Fitting a nanobody to a bacterial Aha1-like protein

A binder facing both oily and charged groups has to bury the first without stranding the second away from water or a polar partner. That was the problem at this site on a bacterial Activator of Hsp90 ATPase homologue 1/2-like C-terminal domain-containing protein, where aromatic rings lay between a helix and an acidic turn.

The target sequence: MSEVSDGNSTVSGLEILSTRTFDAPRERVFLAWTDPVHLARWWGPKGFRNTFQEFELRSGGAWRFVMHGPDGVDYRNHSVFLEITEPERIVFDHMSGPHFRVIATFDEAGATVGNTKLTYRMVFETAAACAQVKTFALKANEESFDRLAAELKQMAAG

The starting nanobody: QGQLVESGGGLVQPGGSLRLSCADAGDLFGFMSSAWYRQAPGKERELVARIDILGDTKYADFVKGRFTISRDNAKSTLYLQMNSLKPEDTAMYYCARGARDRDGRPVLYWGQGTRVTVSA

Structure prediction before any mutation:
């Protein structure tokens, strides 16, 4: 199993690990992940927009939405939440293939209480699925985190 | 959105091969669905092959394994490898990518085309 690091991401055979530190407390970062108004604004890479159809934020709850790609394609998404532990962790399964589990953890970063380290793990059933999604995900995750950073600033200004 | 520039067309004998290229300057190629279309004189433009954002491919029935679509995201370039060419493959070949107009409606953005002529 080979390991490739690209900025804030590391790829192994079955998982893609991405990290980013945000200038916001964990409670605000967690809110940006759990309030559908905020989440819909930042989720996805540059140029993507979201329409949420279901967002049942509980273990077993459905998250169904459409990502409207800049390529003119609508990508229908279905995920199921497995764990929501405020303000530390969110786990969900991406069910609209290829299948993978997301484990998002939020830790206080360094000595400053106002910063959060996000650790974002995408865990796949097969190396083939991981390799396929990797061709998109490395850049997509970085762009999504850029959008999250911008959302967090807007929330602070409000 | 960047400009699409096709190249690699030309005159070839039946049974021959050509590799078409389409450069997509200044755009986020890896996040877009792309395709090759062709148009023979007097006929409608028709899909040849497409590749989606995850790299999955689809081919028109007439291709029958003779053509391969591929892409190099680092070079922002789409390719069509054409083998076992037949006179029926004579057409103008266009690359296309998905886009949205100002109203958000899906549209195709086209290159200018490259001519492929298959004759003895």
């Amino acid at each position: 199993m080979s390991e490739v690091s690209d900025g804030n991401s590391t790829v192994s055979g079955l998982e893609i690990l991405s990290t980013r530190t945000f200038d916001a407390p964990r409670e605000r970062v967690f809110l940006a992940w759990t309030d559908p108004v905020h989440l819909a604004r930042w989720w996805g890479p540059k140029g993507f927009r979201n329409t949420f159809q279901e967002f049942e934020l509980r273990s077993g709850g459905a998250w169904r939405f459409v990502m409207h790609g800049p390529d003119g394609v609508d990508y229908r998404n279905h995920s199921v939440f497995l764990e929501i532990t405020e303000p530390e962790r969110i786990v969900f399964d991406h069910m609209s293939g290829p299948h993978f589990r997301v484990i998002a953890t939020f830790d206080e970063a360094g000595a400053t209480v106002g910063n959060t380290k996000l650790t974002y793990r995408m865990v796949f059933e097969t190396a083939a699925a991981c390799a396929q999604v990797k061709t998109f995900a490395l850049k997509a995750n970085e762009e999504s985190f850029d959008r999250l950073a911008a959302e967090l600033k807007q929330m602070a200004a409000g | 959105q960047g400009q699409l520039v096709e190249s690699g067309g030309g005159l070839v004998q039946p049974g021959g091969s050509l590799r078409l290229s389409c450069a997509d300057a200044g755009d986020l190629f890896g996040f877009m669905s792309s395709a090759w279309y062709r148009q023979a004189p007097g006929k409608e433009r028709e899909l040849v092959a497409r590749i989606d954002i995850l790299g999955d491919t689809k081919y028109a029935d007439f291709v029958k394994g003779r053509f391969t679509i591929s892409r190099d995201n680092a070079k922002s370039t789409l390719y069509l490898q054409m083998n076992s060419l037949k006179p029926e493959d004579t057409a103008m070949y266009y690359c296309a990518r998905g886009a949205r107009d100002r109203d958000g409606r899906p549209v195709l953005y086209w290159g200018q085309g490259t001519r492929v002529t298959v004759s003895a």

Structures and outcomes here were all computed rather than measured, so every statement about binding is a prediction. Numbering runs sequentially along each chain, without an antibody scheme.

At the start, the nanobody's CDR1 and CDR2 loops set Phe31 and Ile53 against the target's Phe136, while CDR3 followed the target's turn around Asp71. Each design in this ranked series was made from, and compared with, the best so far, called the baseline. Substituted residues always belong to the nanobody, and their contact partners to the target.

The first design changed methionine 32 to tyrosine in CDR1, where the methionine rested on Asp71. It ranked worse and was dropped. The tyrosine reached Pro70 as well as Asp71, and the binder's Leu54 and Arg100 also gained contacts, so the contacts did not explain the result.

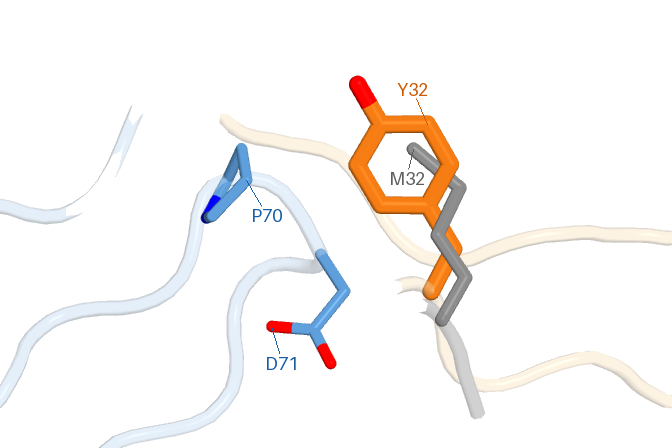
Methionine 32 to tyrosine beside target Pro70 and Asp71, with the old side chain gray, the new one orange and target residues blue. Throughout, dashed lines are the polar contacts of just the one model drawn; only those that persist from model to model count as bonds in the text.

Next came glycine 30 to isoleucine in CDR1, together with aspartate 52 to leucine in CDR2. The glycine grazed Phe136, and the aspartate had no lasting partner. The pair was expected to enhance affinity and became the baseline. Ile30 lay against Thr135, Phe136 and Lys139, while Leu52 brushed Val73 and Tyr75. The binder's Ile53 reached Phe48, and its Leu54 gained Phe136 and a backbone hydrogen bond to Gln132, which lost its bond to the binder's Asp56. More buried nonpolar surface probably helped, though neither substitution could be credited alone.

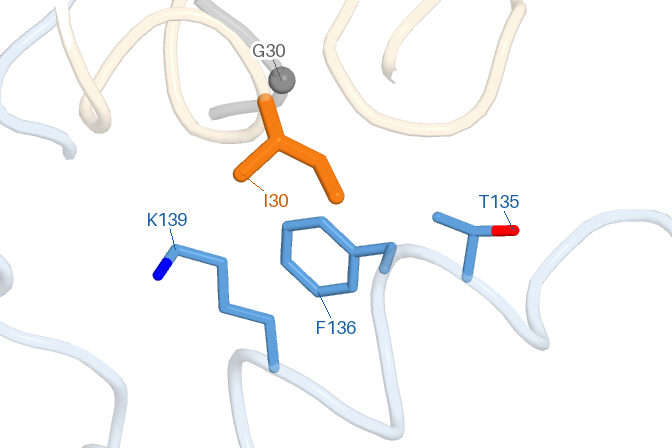
Glycine 30 to isoleucine, with target Thr135, Phe136 and Lys139.

Another design combined phenylalanine 31 to leucine with glycine 98 to arginine in CDR3. The ring sat among Pro45, Phe48, Phe136, Lys139, Ala140 and Glu143, and the glycine skimmed Pro70 and Asp71. This combination ranked far worse. No reliable binding arrangement emerged, and this design alone could not separate the two effects.

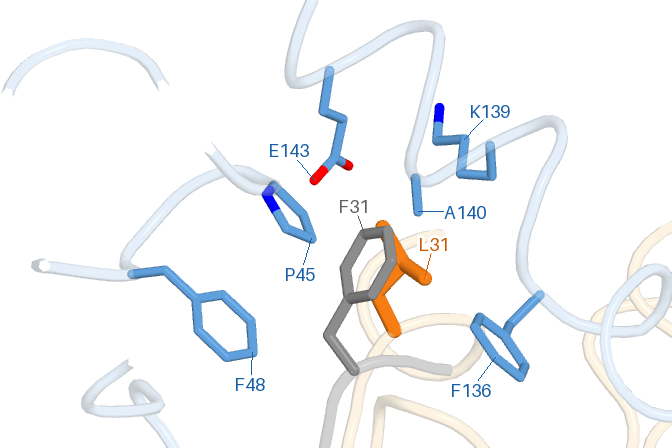
Phenylalanine 31 to leucine, with target residues including Pro45, Phe48 and Phe136.

Phenylalanine 31 to leucine was then tried alone in that same pocket. It ranked worse, though less severely than the pair. Leucine kept much of the packing but lost Phe48 and Glu143, suggesting that it underfilled the space. A new backbone hydrogen bond from the binder's Asp27 to Lys139 apparently did not compensate.

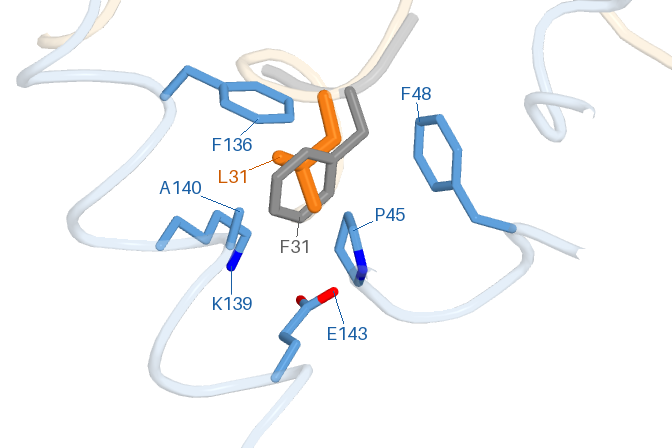
Phenylalanine 31 to leucine, with target residues including Phe48, Phe136 and Glu143.

Methionine 32 to alanine was paired with leucine 54 to threonine in CDR2. The methionine now covered Pro70 and Asp71, while the leucine touched Phe136 and had a backbone hydrogen bond to Gln132. The ranking was essentially unchanged, and the baseline stayed. Ala32 only just reached Asp71, Thr54 settled against Tyr75, and the binder's Ile30 lost Thr135 and Lys139. Why those losses cost so little was unclear.

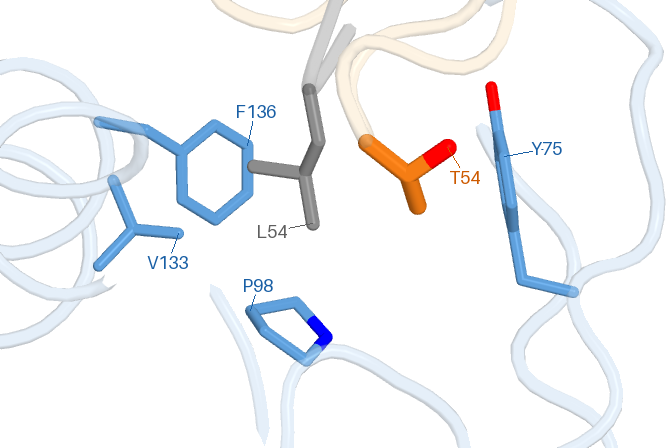
Leucine 54 to threonine, with target Tyr75, Pro98, Val133 and Phe136.

Glycine 98 to serine added a small side chain where CDR3 passed close to Pro70 and Asp71. It was expected to reduce affinity sharply. Serine pressed against Asp71, and the backbone hydrogen bond between the binder's Ala99 and Asp71 disappeared. Although the binder's Ser33 and Arg100 gained bonds to Tyr75 and Pro70 respectively, even this little bulk seemed to upset the pairing of the backbones.

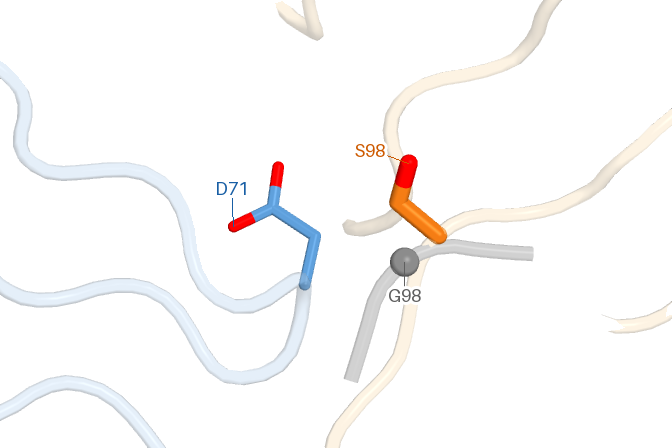
Glycine 98 to serine beside target Asp71.

Leucine 54 to glutamine put a polar amide in place of the hydrocarbon resting on Phe136. The design ranked worse. Glutamine kept that contact and the backbone bond to Gln132, and added Tyr75, but the binder's Phe31 lost Phe48 and Phe136, and its Ile30 lost Thr135. Since threonine had been tolerated in a pair, disturbed CDR1 packing was a likelier cause than polarity alone.

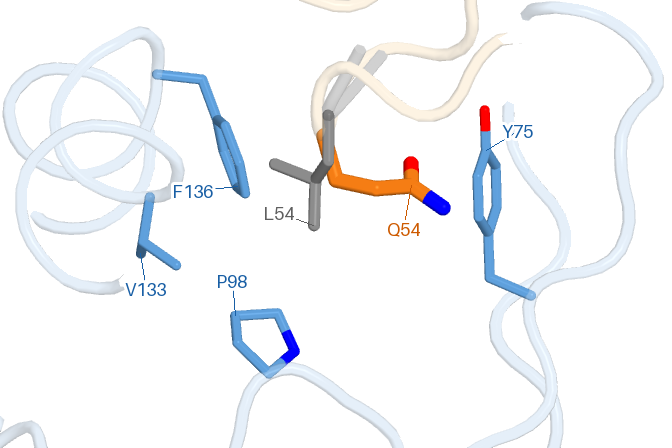
Leucine 54 to glutamine, with target Tyr75, Pro98, Val133 and Phe136.

Aspartate 27 to glutamate lengthened a CDR1 residue that had no persistent contact with the target. Predicted affinity stayed about level, and aspartate was retained. Glutamate found no steady partner either, consistent with an unchanged charge facing solvent.

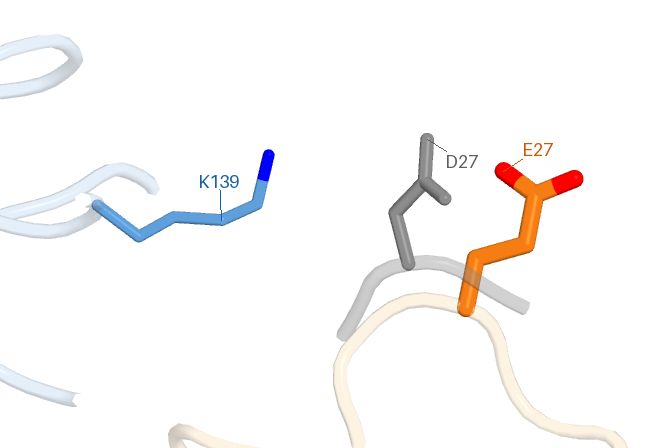
Aspartate 27 to glutamate, with target Lys139.

Glycine 98 to arginine was tried by itself, at the light contact with Pro70 and Asp71. It ranked far worse. The nanobody could not be placed with confidence, plausibly because there was no room for so long a side chain. This substitution could therefore account for much of the earlier pair's decline.

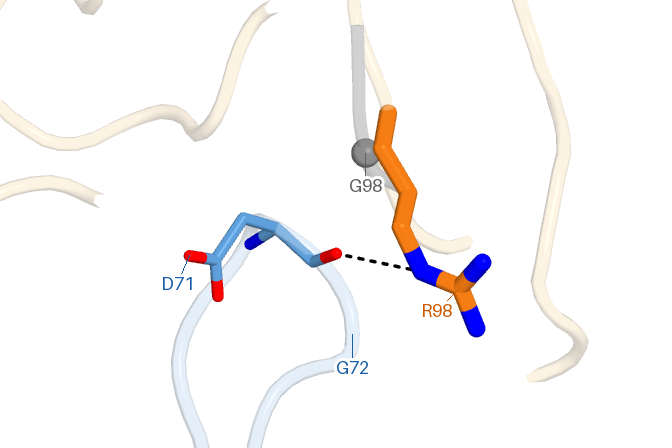
Glycine 98 to arginine, with target Asp71 and Gly72.

Methionine 32 to tyrosine returned, now alongside Ile30 and Leu52, with the methionine lying on Pro70 and Asp71. This time it ranked better and joined the baseline. Tyrosine touched the same residues, and aromatic rings often stack well on proline. Yet it had made those contacts in the first design too, so its benefit apparently depended on the surrounding substitutions in a way the contacts did not reveal.

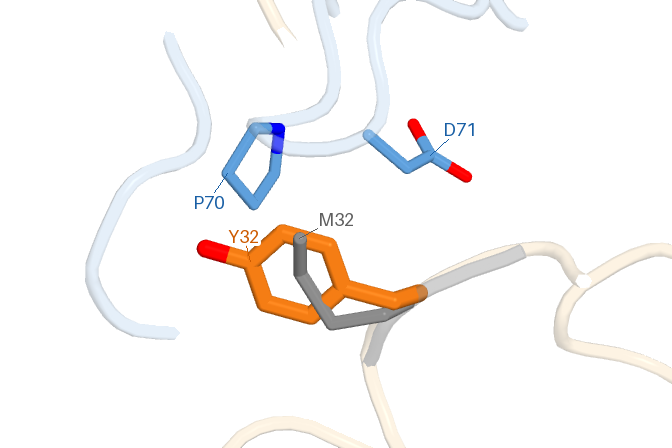
Methionine 32 to tyrosine, with target Pro70 and Asp71.

Arginine 100 to tyrosine replaced a CDR3 residue that formed a salt bridge with Asp74, hydrogen bonded to the Gly69 backbone and leaned on Gly72. A large reduction in affinity was predicted. The complex had no dependable modeled geometry. A neutral ring presumably could not stand in for arginine's positive charge and spread of hydrogen bond donors.

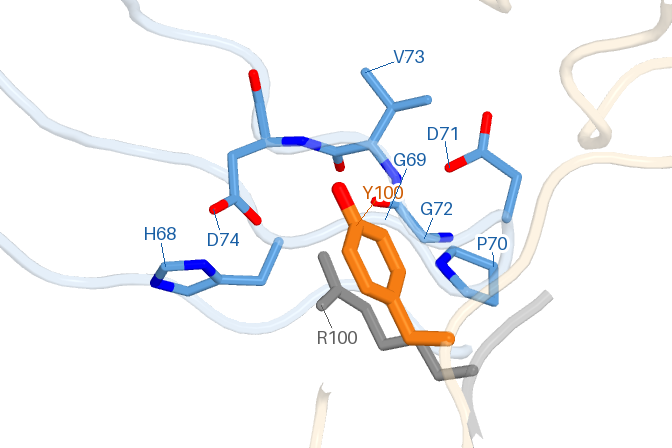
Arginine 100 to tyrosine, laid onto the earlier design's pose, with target His68 through Asp74.

Phenylalanine 31 to isoleucine altered the residue lodged between Pro45, Phe48 and the target helix. The result ranked far worse. Isoleucine touched only Phe48 and Pro70, leaving the helix entirely, and the binder's Leu52 lost Tyr75. Like leucine it lacked the ring's reach, and branching nearer the backbone may have made the fit poorer still.

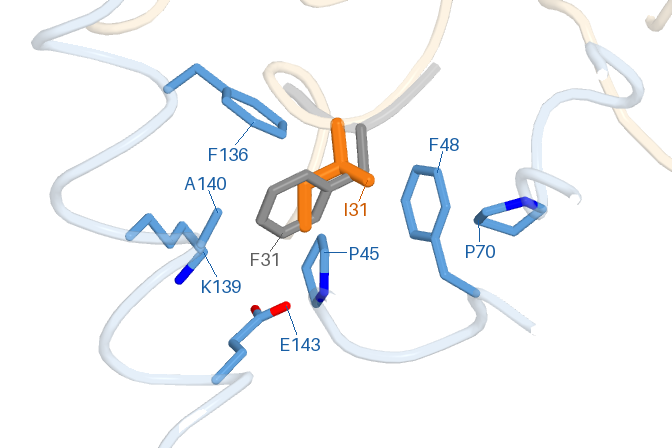
Phenylalanine 31 to isoleucine, with target residues including Phe48, Pro70 and Phe136.

Leucine 28 to aspartate introduced a charge at a CDR1 position with no regular target partner. It was expected to enhance affinity and was carried forward. Asp28 came into light contact with Lys139, and the binder's Asp27 gained a backbone hydrogen bond to that lysine, while its framework residue Asn73 lost Thr135. Attraction between the acid and the lysine was a plausible reason, although no salt bridge appeared.

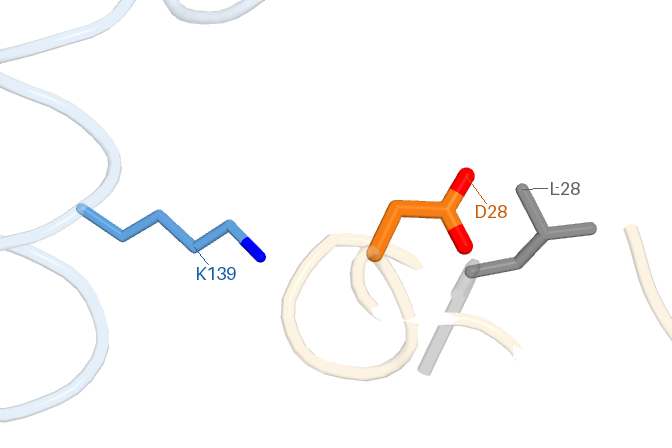
Leucine 28 to aspartate, with target Lys139.

Glycine 98 to glutamine placed a flexible amide where glycine had grazed Pro70 and Asp71. The design ranked far below the baseline. Glutamine hydrogen bonded to the Asp71 backbone, but the binder's Ala99 lost its own bond there and its Pro106 left Gly72. The new bond seemed a poor trade for a closely seated loop.

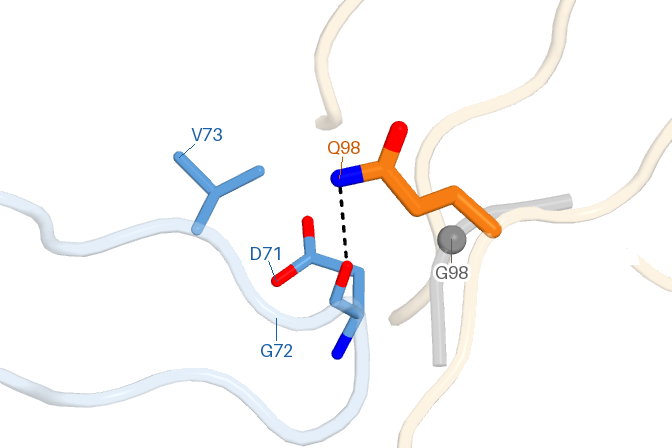
Glycine 98 to glutamine, with target Asp71, Gly72 and Val73.

Isoleucine 53 to alanine in CDR2 came with proline 106 to alanine in CDR3. The isoleucine nestled among Phe48, Tyr75 and Phe136, and the proline covered Gly72. Together they were expected to reduce affinity greatly. Ala53 made only a backbone hydrogen bond to Tyr75, and Ala106 brushed Asp71. The binder's Ala99 lost its backbone bond, and its Ser33 and Arg100 lost packing on the turn. Its Asn73 regained Thr135, and its Asp28 formed a salt bridge with Lys139 but neared the like-charged Glu143. Lost packing probably dominated, with each substitution's share unknown.

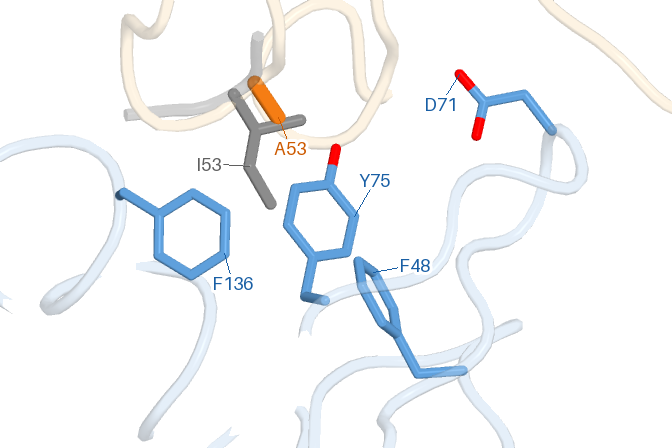
Isoleucine 53 to alanine, with target Phe48, Asp71, Tyr75 and Phe136.

Glycine 98 to asparagine brought a shorter amide to the spot beside Pro70 and Asp71. It ranked far worse. Asparagine lay against Asp71 and the binder's Asn73 touched Thr135, but again Ala99 lost its bond to the target's Asp71 and Pro106 its contact with the target's Gly72. With small, large, neutral and charged replacements all faring badly, crowding was the simplest explanation, though glycine's backbone freedom may also have mattered.

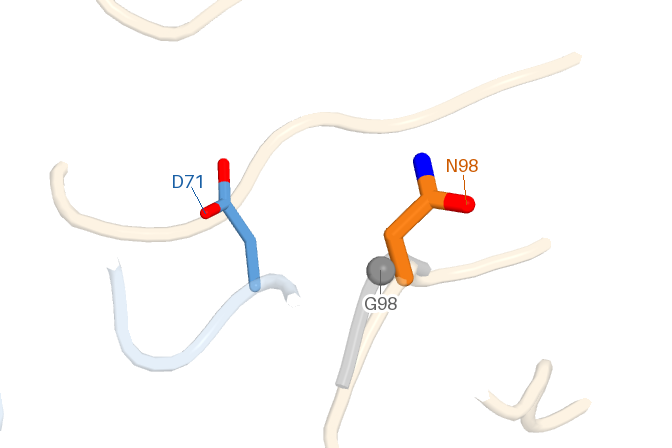
Glycine 98 to asparagine beside target Asp71.

Serine 33 to threonine added a methyl group to a CDR1 residue that sat against Asp71 and hydrogen bonded to it through both backbone and side chain. The design ranked worse, so serine stayed. Threonine preserved those interactions and added a bond to Tyr75, while the binder's Arg100 gained one to the Val73 backbone. Nothing in these contacts accounted for the decline.

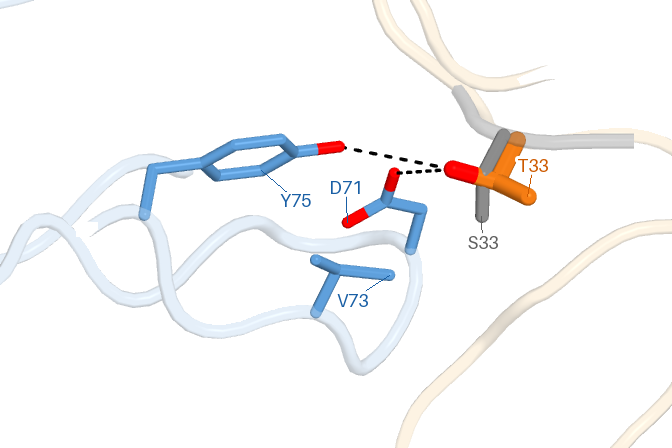
Serine 33 to threonine, with target Asp71, Val73 and Tyr75.

The best design overall carried leucine 28 to aspartate, glycine 30 to isoleucine, methionine 32 to tyrosine and aspartate 52 to leucine. It ranked far better than the start, and its interface was predicted with confidence.

Its sequence: QGQLVESGGGLVQPGGSLRLSCADAGDDFIFYSSAWYRQAPGKERELVARILILGDTKYADFVKGRFTISRDNAKSTLYLQMNSLKPEDTAMYYCARGARDRDGRPVLYWGQGTRVTVSA

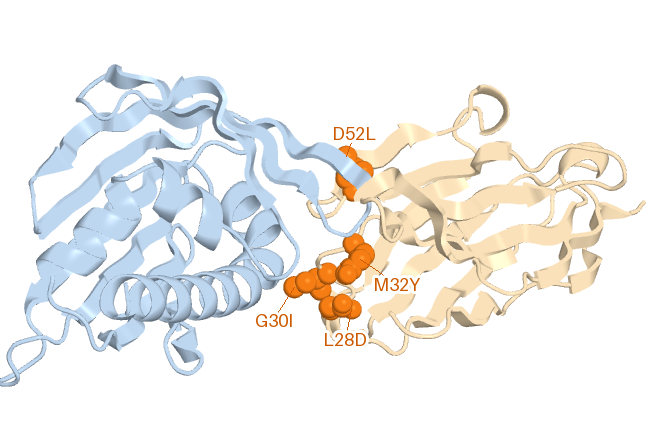
The final complex, with the target pale blue, the binder pale orange and side chains that differ from the start as orange spheres.

Against this target, the predictions favored a nonpolar core over its Phe48, Tyr75 and Phe136, built from the binder's aromatic Phe31 and branched Ile53, with Ile30 and Leu52 supported as a pair. At the edges they favored an acid at binder position 28, near the target's Lys139, and tyrosine at 32 once that pair was present.

Along the target's acidic turn, they favored a binder with a small hydroxyl at Ser33, a positive Arg100 facing target Asp74, and no side chain at position 98, which appeared to let the Ala99 backbone bond to target Asp71. They disfavored aliphatic replacements for Phe31, glutamine at 54, trimming Ile53 and Pro106 together, and every tested replacement for Gly98, even those that added a hydrogen bond.